User: How can a binder grip a site where greasy and aromatic side chains sit among acidic residues and exposed loop backbone? The target is a Bet v I/major latex protein domain-containing protein from Asteraceae, and the binder is a nanobody.

Target sequence: MTIVSTEVEIFNSFPADKLFKIIANFHKLAPKAAPEIYKSITIIEGDGGVGTILSHVYGDGVPYATSKQKLDAIDVNNLCVDFTVFEGDMLSDYLDSIAHRVKISPTADGGAVYKHTTMFNCKGETKPTEDVLNQTNEGYKKVFKAIEAYILDNPDAY

Starting nanobody: EVQLVESGGGLVQPGGSLRLSCAASGRTISGFALAWYRQAPGKGRELVAGINSRGNTDYADSVKGRFTISRDNAKNTLYLQMNSLRPEDTAVYYCAATPEWTLFVEKFEEKLFQYWGQGTLVTVSS

Co-folded model of the target and the binder:
């Protein structure tokens, strides 16, 4: 059992508190901003706090159909959110889970850094390669940029 | 680990057909992206066809309409049906496989494939 992790940082002009609200509303924003990846994200247990379980239905071009994710921790003071993919066809025979940490840090110029850590909890000897980790990071950067563009085009979205 | 063994190559006349098989062992390939690549003499290795774990396929333009990729997860086997073969299809054909680790696979990129067979030679000649 081995954990393989990767992380990506994205610098942006949104204030940190706004970026945190965006992340808290990811389930509403992502299907609108990136429908090719996220068809729908639905709360199936809980109220959006710790312990909430979300059901993801993915777009047709994505190699996986669905997943379930649990909100493990929310730290409003440190702008950190932890969540785990604990069910889904992406886990297959190779992964017990995929854990995620999002950390937002304000910058001196009034913007923020968005840091996304992805942790693959591997069942056996087979592990994601460095190229897979890079692809994962580029993918999350692409999703973030899609949400950013959506919000800039729809400033009243929240 | 996964081992891949190709079979079905050989000499065939232009216009003929061949079916390549790739038997996988060591682990089930049901959660894998699978592909056929080929390498002609003096050329780089190129994608022929790919099929993801959901069954979505992609083909090189040069083979569309003539080749069909398929998978049989119960037999742990990948196939390539090659019809209307041309001399330019002459190459060593490789089976490739990789677990699909992430949502963000847009294309069957060679660098993402973790497992490769040793290849089978297809010669299309009069």
């Amino acid at each position: 059992m081995t954990i393989v992790s990767t992380e990506v940082e994205i610098f942006n002009s949104f204030p940190a508190d706004k970026l945190f609200k965006i992340i808290a509303n990811f389930h509403k924003l992502a299907p609108k901003a990136a429908p090719e990846i996220y068809k729908s994200i639905t709360i199936i247990e809980g109220d959006g706090g710790v312990g909430t379980i979300l059901s993801h239905v993915y777009g047709d071009g994505v190699p996986y159909a669905t997943s379930k994710q649990k909100l493990d921790a929310i730290d409003v003071n440190n702008l950190c959110v932890d969540f785990t993919v604990f069910e889904g066809d992406m886990l297959s025979d190779y992964l017990d889970s995929i854990a995620h940490r999002v950390k937002i840090s304000p910058t001196a110029d009034g913007g923020a850094v968005y840091k996304h850590t992805t942790m693959f909890n591997c069942k056996g000897e087979t592990k994601p390669t460095e190229d897979v980790l890079n692809q994962t990071n580029e993918g999350y950067k692409k999703v973030f940029k899609a949400i950013e563009a959506y919000i800039l085009d729809n400033p009243d979205a929240y | 680990e996964v081992q891949l063994v190709e079979s079905g190559g050989g000499l065939v006349q232009p216009g003929g057909s061949l079916r390549l098989s790739c038997a996988a062992s060591g682990r089930t390939i049901s959660g894998f992206a699978l592909a056929w690549y080929r390498q002609a003499p003096g050329k780089g290795r190129e994608l022929v066809a790919g099929i993801n774990s959901r069954g979505n396929t992609d083909y090189a333009d040069s083979v569309k309409g003539r080749f069909t990729i398929s998978r049989d997860n119960a037999k742990n086997t990948l196939y390539l049906q090659m019809n209307s073969l041309r001399p330019e299809d002459t190459a060593v054909y490789y089976c490739a496989a990789t677990p699909e680790w992430t949502l963000f696979v847009e294309k069957f990129e060679e660098k993402l494939f973790q497992y490769w067979g040793q290849g089978t030679l297809v010669t299309v000649s009069s």

Advisor: It has to cover the nonpolar surface while finding partners for the polar groups it buries. Every structure and binding change here is a computed prediction, not a measurement.

Numbered sequentially along each chain, the binder's CDR1 meets target Tyr94, and CDR2 lies against the target loop from Gly59 to Ala65. CDR3 touches both regions and the target helix from Asp131 to Val143. Each mutant is made from, and compared with, the best design so far, the incumbent.

User: Is binder Phe104 to Gln an upgrade?

Advisor: No, a large predicted downgrade. This CDR3 ring rests against target Ile37, Gly139, Tyr140 and Val143, and the mutant has no reliable pose. A polar amide is probably a poor replacement on such a nonpolar patch.

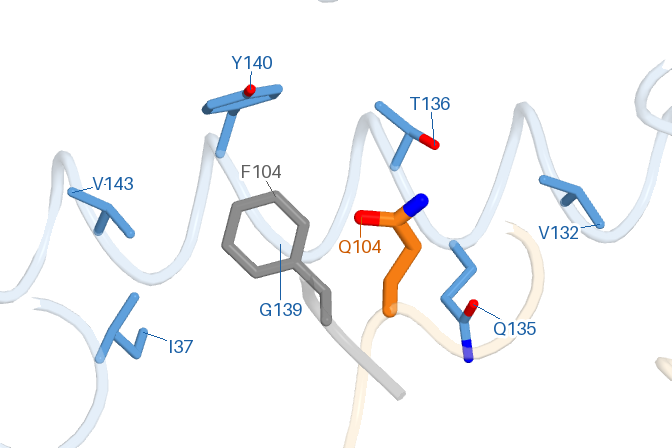
Phe104 to Gln, overlaid on the earlier pose, with the old side chain gray, the new one orange and target residues, including Ile37, Tyr140 and Val143, blue. These views use one predicted model apiece and draw its polar contacts as dashes; some don't hold up in repeat predictions, and the text doesn't count them.

User: Is the interaction likely to be reinforced by Arg27 to Tyr with Arg54 to Asp?

Advisor: No, it is predicted to be badly undermined. In CDR1, Arg27 touches target Tyr94 and hydrogen-bonds to Thr126 and the Asp93 backbone. In CDR2, Arg54 bonds to the backbone of target Gly59, Val62 and Tyr64. The mutant cannot be placed confidently. Aspartate cannot donate arginine's hydrogen bonds, which may matter, but either substitution could be responsible.

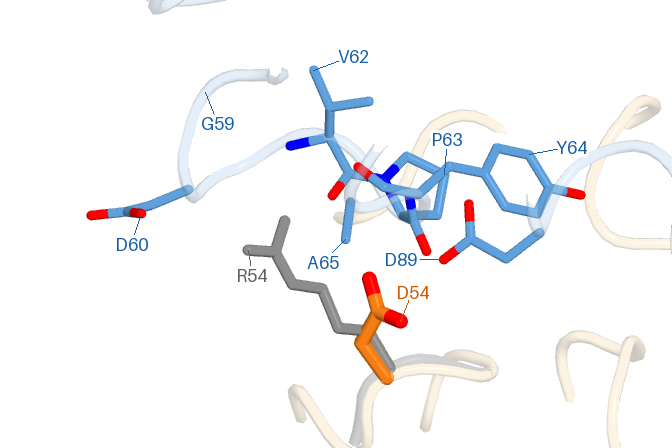
Arg54 to Asp, overlaid on the earlier pose, beside target Gly59, Asp60, Val62 and Tyr64.

User: Does Phe32 to Ile with Lys111 to Arg undermine what the incumbent does well?

Advisor: Yes, severely, by prediction. Phe32 in CDR1 leans on target Tyr94, and Lys111 in CDR3 on target Asp131. No dependable pose emerges, and since each substitution keeps its broad chemistry, the contacts leave the loss unexplained.

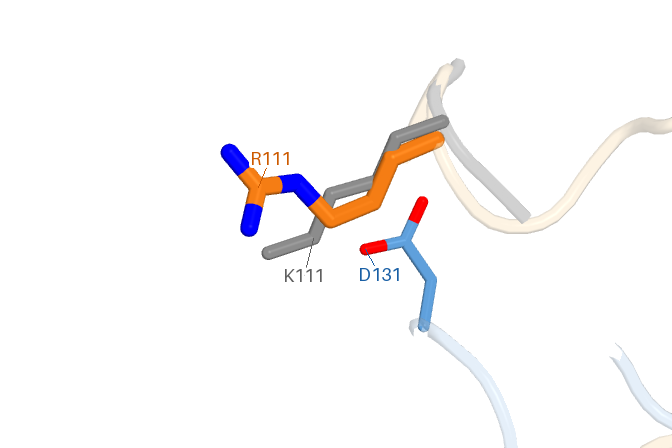
Lys111 to Arg, overlaid on the earlier pose, beside target Asp131.

User: Verdict on Leu112 to Ala?

Advisor: Detrimental to predicted binding. This CDR3 leucine covers target Asp131, Val132 and Gln135. The mutant's placement is uncertain, but a methyl group is probably too short to cover that stretch of helix.

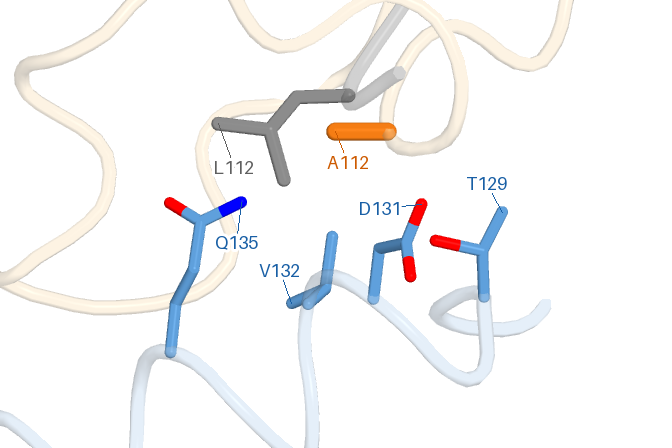
Leu112 to Ala beside target Asp131, Val132 and Gln135.

User: Could Phe32 to Leu weaken the interaction?

Advisor: Unlikely; it is predicted to strengthen it greatly, and this mutant becomes the incumbent. Leucine keeps the contact with target Tyr94. Binder Glu1 gains hydrogen bonds to the backbone of target Glu125 and Thr126, and binder Arg54 settles against target Tyr64, while binder Leu103 and Leu112 lose target Met90 and Gln135, respectively. The smaller side chain may let the nanobody seat better.

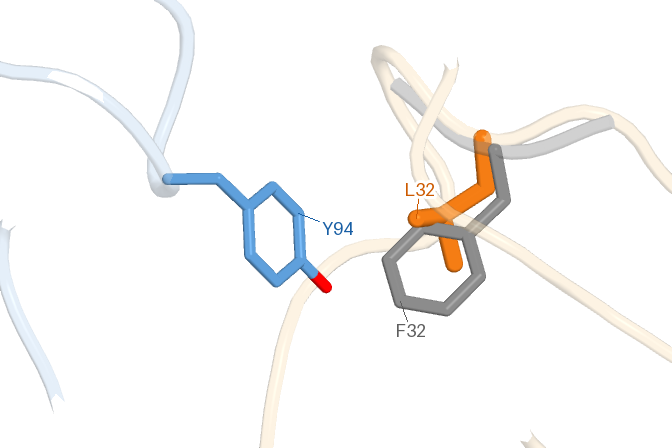
Phe32 to Leu beside target Tyr94.

User: Is the mutant with Thr102 to Tyr and Leu103 to Tyr predicted to strengthen or weaken binding?

Advisor: Predicted to weaken it sharply. In CDR3, position 102 shifts from target Gln135 to Val132. Position 103 gives up target Tyr38, Tyr58 and Val62, keeps Tyr64 and reaches Met90. Its backbone now bonds to target Tyr64, while that of binder Glu100 lets go. The adjacent rings may be too bulky, though their effects cannot be separated.

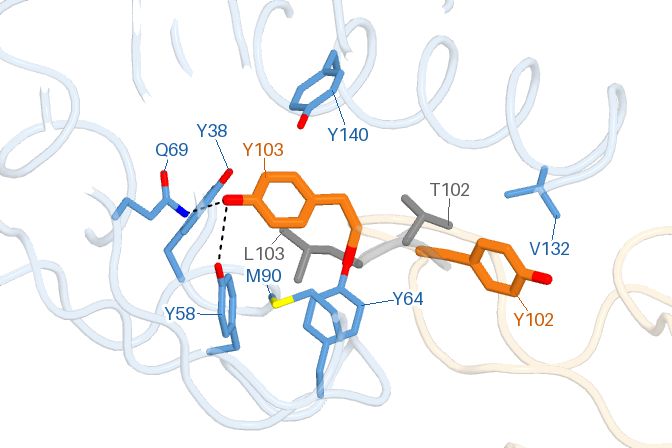
Thr102 to Tyr and Leu103 to Tyr among target Tyr38, Tyr58, Tyr64, Met90 and Val132.

User: Is Glu106 to Gly an upgrade?

Advisor: No, more of a predicted sidegrade, so the incumbent stays. This CDR3 glutamate lies against target Gln135 and forms a salt bridge with Lys142, whereas glycine only grazes Gln135. The bridge seems to add little, perhaps because water competes for both charges.

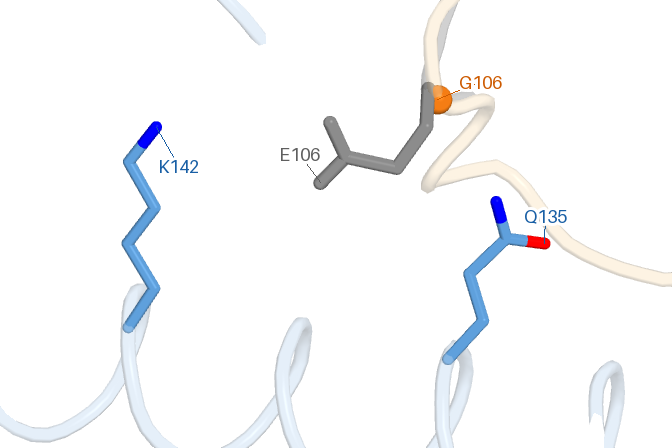
Glu106 to Gly beside target Gln135 and Lys142.

User: Is the interaction likely to be reinforced by Leu103 to Pro?

Advisor: Yes, it is modelled as reinforced, and Pro103 joins Leu32 in the incumbent. Proline keeps target Tyr58, Val62 and Tyr64 but drops Tyr38. Binder Trp101 gains target Phe120, while binder Glu1 loses its hydrogen bonds. Proline restricts the backbone, so it may hold CDR3 in a suitable shape while still offering a nonpolar surface.

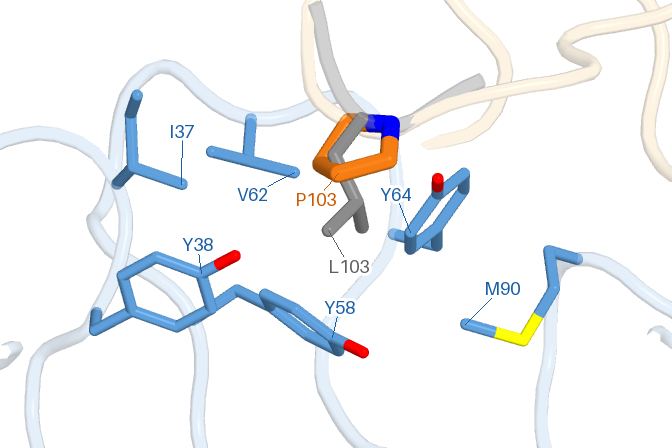
Leu103 to Pro among target Tyr38, Tyr58, Val62 and Tyr64.

User: Does Asn56 to Thr undermine what the incumbent does well?

Advisor: No, it keeps pace in the predictions, though it is not adopted. This CDR2 asparagine hydrogen-bonds to the backbone of target Asp60, and threonine makes no lasting contact. That bond appears dispensable.

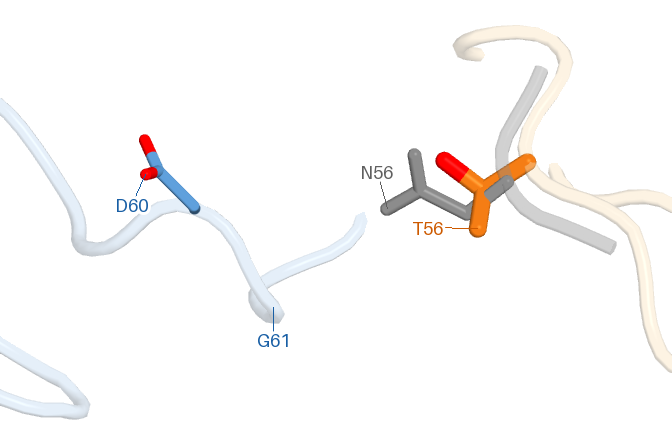
Asn56 to Thr beside target Asp60 and Gly61.

User: Verdict on Leu32 to Ser?

Advisor: Highly detrimental to modelled binding. Leucine sits against target Tyr94, and with serine no trustworthy pose is found. A small hydroxyl side chain probably cannot supply the nonpolar cover that leucine and phenylalanine give that ring.

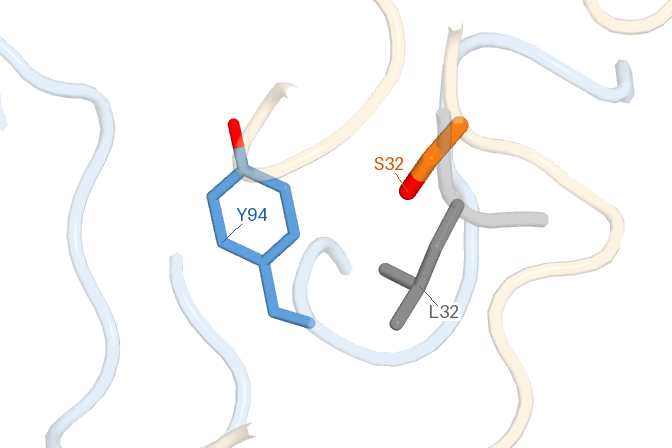
Leu32 to Ser beside target Tyr94.

User: Could Arg27 to Met weaken the interaction?

Advisor: Unlikely; it is expected to stay similar, and the incumbent keeps arginine. Methionine loses the bond to the target's Asp93 backbone and only brushes Tyr94, but binder Thr28 gains a hydrogen bond to Asp93, which may compensate. This tolerance casts suspicion on Asp54 in the earlier pair, although Tyr27 is untested alone.

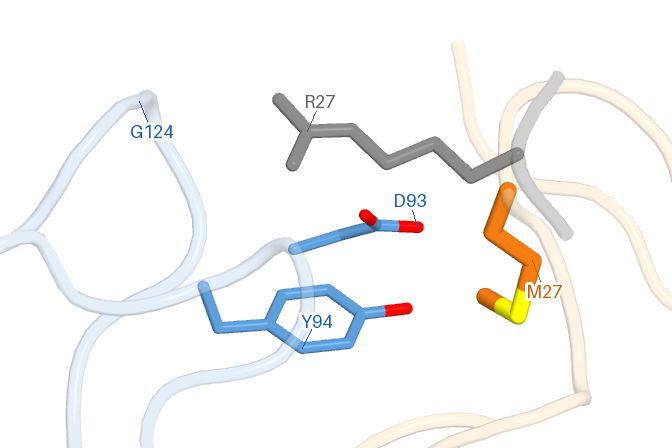
Arg27 to Met beside target Asp93, Tyr94 and Gly124.

User: Is the Phe104 to Asn mutant predicted to strengthen or weaken binding?

Advisor: Predicted to weaken it greatly. The ring's packing against target Ile37, Thr136, Gly139, Tyr140 and Val143 gives way to a hydrogen bond with Gln135. Together with the glutamine result, this suggests that an amide cannot make up for lost hydrophobic burial here.

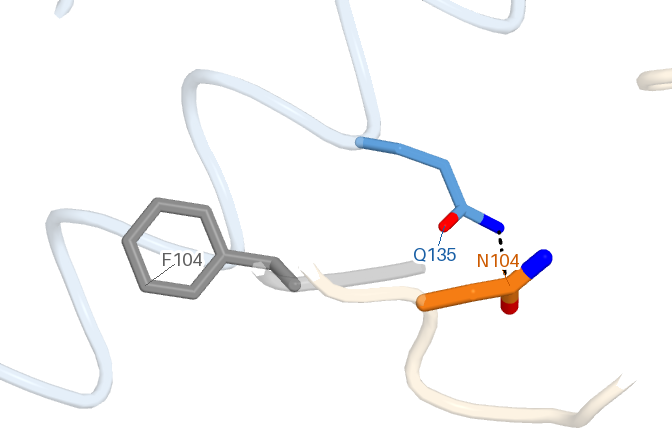
Phe104 to Asn beside target Gln135, with the old binder overlaid on the new pose.

User: Is Pro103 to Tyr an upgrade?

Advisor: No, a steep computed downgrade. Tyrosine retains target Tyr58, Val62 and Tyr64, adds Ile37 and hydrogen-bonds to Tyr38. However, binder Phe104 loses target Ile37, and binder Arg54 loses target Ala65. The large ring may gain its contacts at its neighbour's expense, while also removing proline's backbone restraint.

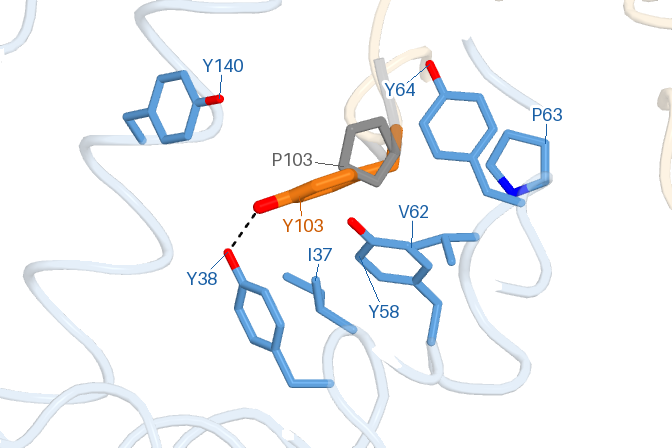
Pro103 to Tyr among target Ile37, Tyr38, Tyr58, Val62 and Tyr64.

User: Is the interaction likely to be reinforced by Ala33 to Thr with Glu106 to Leu?

Advisor: Yes, reinforced by prediction, and both enter the incumbent. Neither old residue has a steady target contact at this stage. Thr33 in CDR1 just skims target Pro63, while Leu106 nestles against target Ile37 and Val62. Binder Thr102 also trades packing for a hydrogen bond with target Thr136. Leucine plausibly extends the hydrophobic patch beside binder Phe104, but neither substitution is tested alone.

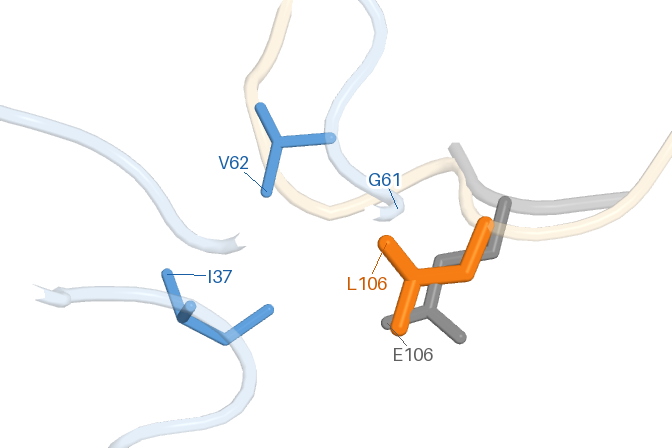
Glu106 to Leu beside target Ile37, Gly61 and Val62.

User: Does Asn52 to Thr undermine what the incumbent does well?

Advisor: Yes, it is predicted to undermine it. Either residue at this CDR2 position touches target Pro63. Elsewhere, binder Trp101 exchanges target Tyr94 for Cys122, binder Thr102 loses its bond to target Thr136, and binder Arg54 leaves target Asp60, although binder Pro103 gains packing. Threonine's branching may nudge the interface into a poorer fit.

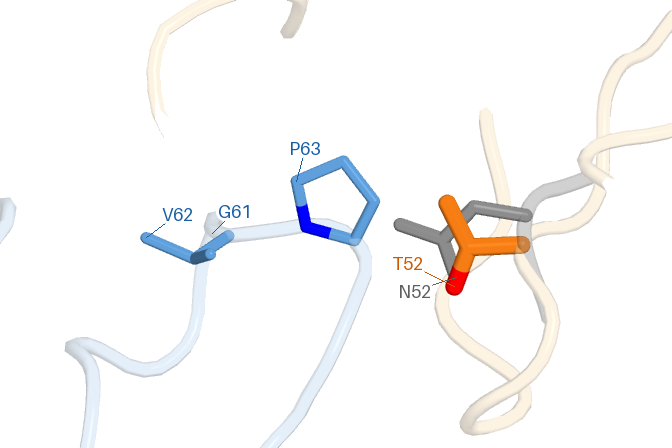
Asn52 to Thr beside target Gly61, Val62 and Pro63.

User: Verdict on Asn52 to Asp?

Advisor: Strongly detrimental, as computed. Asparagine rests on target Pro63, whereas the mutant has no convincing pose. The side chains are nearly the same shape, so the likely cost is a negative charge near the target loop's carbonyls and Asp60.

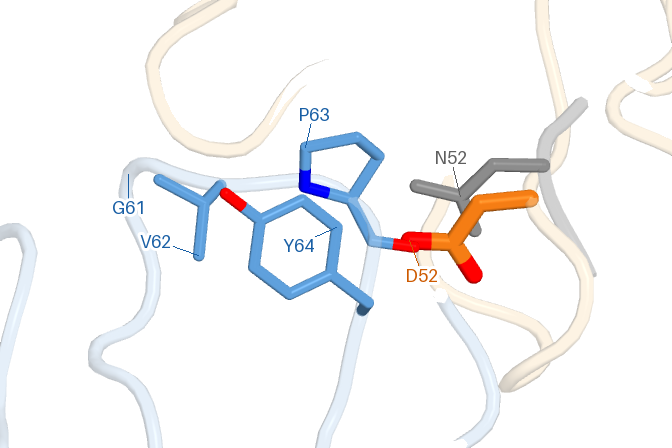
Asn52 to Asp beside target Gly61, Val62, Pro63 and Tyr64.

User: Could Arg54 to Pro weaken the interaction?

Advisor: Yes, it is expected to weaken it greatly. Arginine bonds to the backbone of target Gly59, Val62 and Tyr64 and lies along that loop, while proline keeps only Pro63. The binder's backbone from Glu100 to Thr102 gains bonds to target Tyr64, but binder Asn52, Thr102 and Leu106 lose other contacts. Proline lacks arginine's reach and donors, which probably leaves the loop poorly anchored.

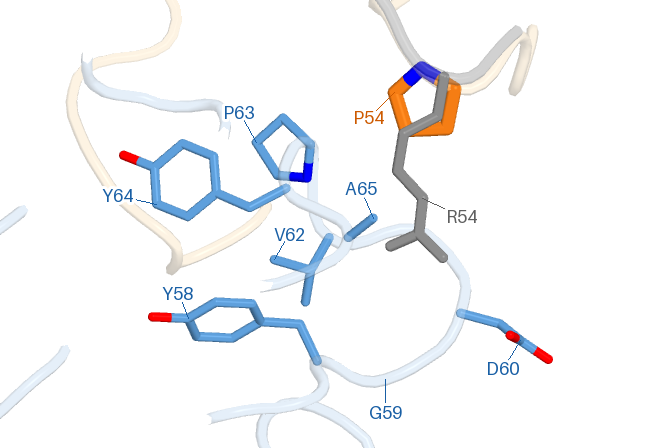
Arg54 to Pro beside target Gly59, Val62, Pro63 and Tyr64.

User: Which design comes out best overall?

Advisor: The one carrying Phe32 to Leu, Ala33 to Thr, Leu103 to Pro and Glu106 to Leu. It is predicted to bind far better than the start, with a confidently modelled interface.

Final sequence: EVQLVESGGGLVQPGGSLRLSCAASGRTISGLTLAWYRQAPGKGRELVAGINSRGNTDYADSVKGRFTISRDNAKNTLYLQMNSLRPEDTAVYYCAATPEWTPFVLKFEEKLFQYWGQGTLVTVSS

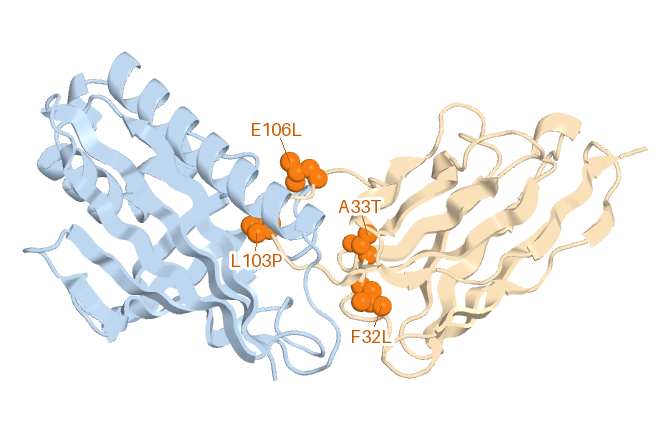
The whole final complex, with the target pale blue, the binder pale orange and side chains that differ from the start as orange spheres.

User: What does this target want from a binder?

Advisor: The predictions favor a largely hydrophobic CDR3. That means phenylalanine at 104 against target Ile37 and the helix, compact proline at 103 against target Tyr58 and Tyr64, and leucine at 112 over target Val132. Binder Leu106 and Thr33 are favored as a pair. Binder Trp101 packs broadly from target Tyr94 to Val132, though no substitution tests it.

In the other binder loops, they favor leucine at 32 against target Tyr94, neutral asparagine at 52 beside target Pro63, and arginine at 54 donating hydrogen bonds to the target's loop backbone. The polar contacts of binder Arg27, Asn56 and Glu106 appear expendable.

On the binder, they argue against amides at 104, tyrosine at 103, alanine at 112, serine at 32, threonine or aspartate at 52, and giving up the arginine at 54.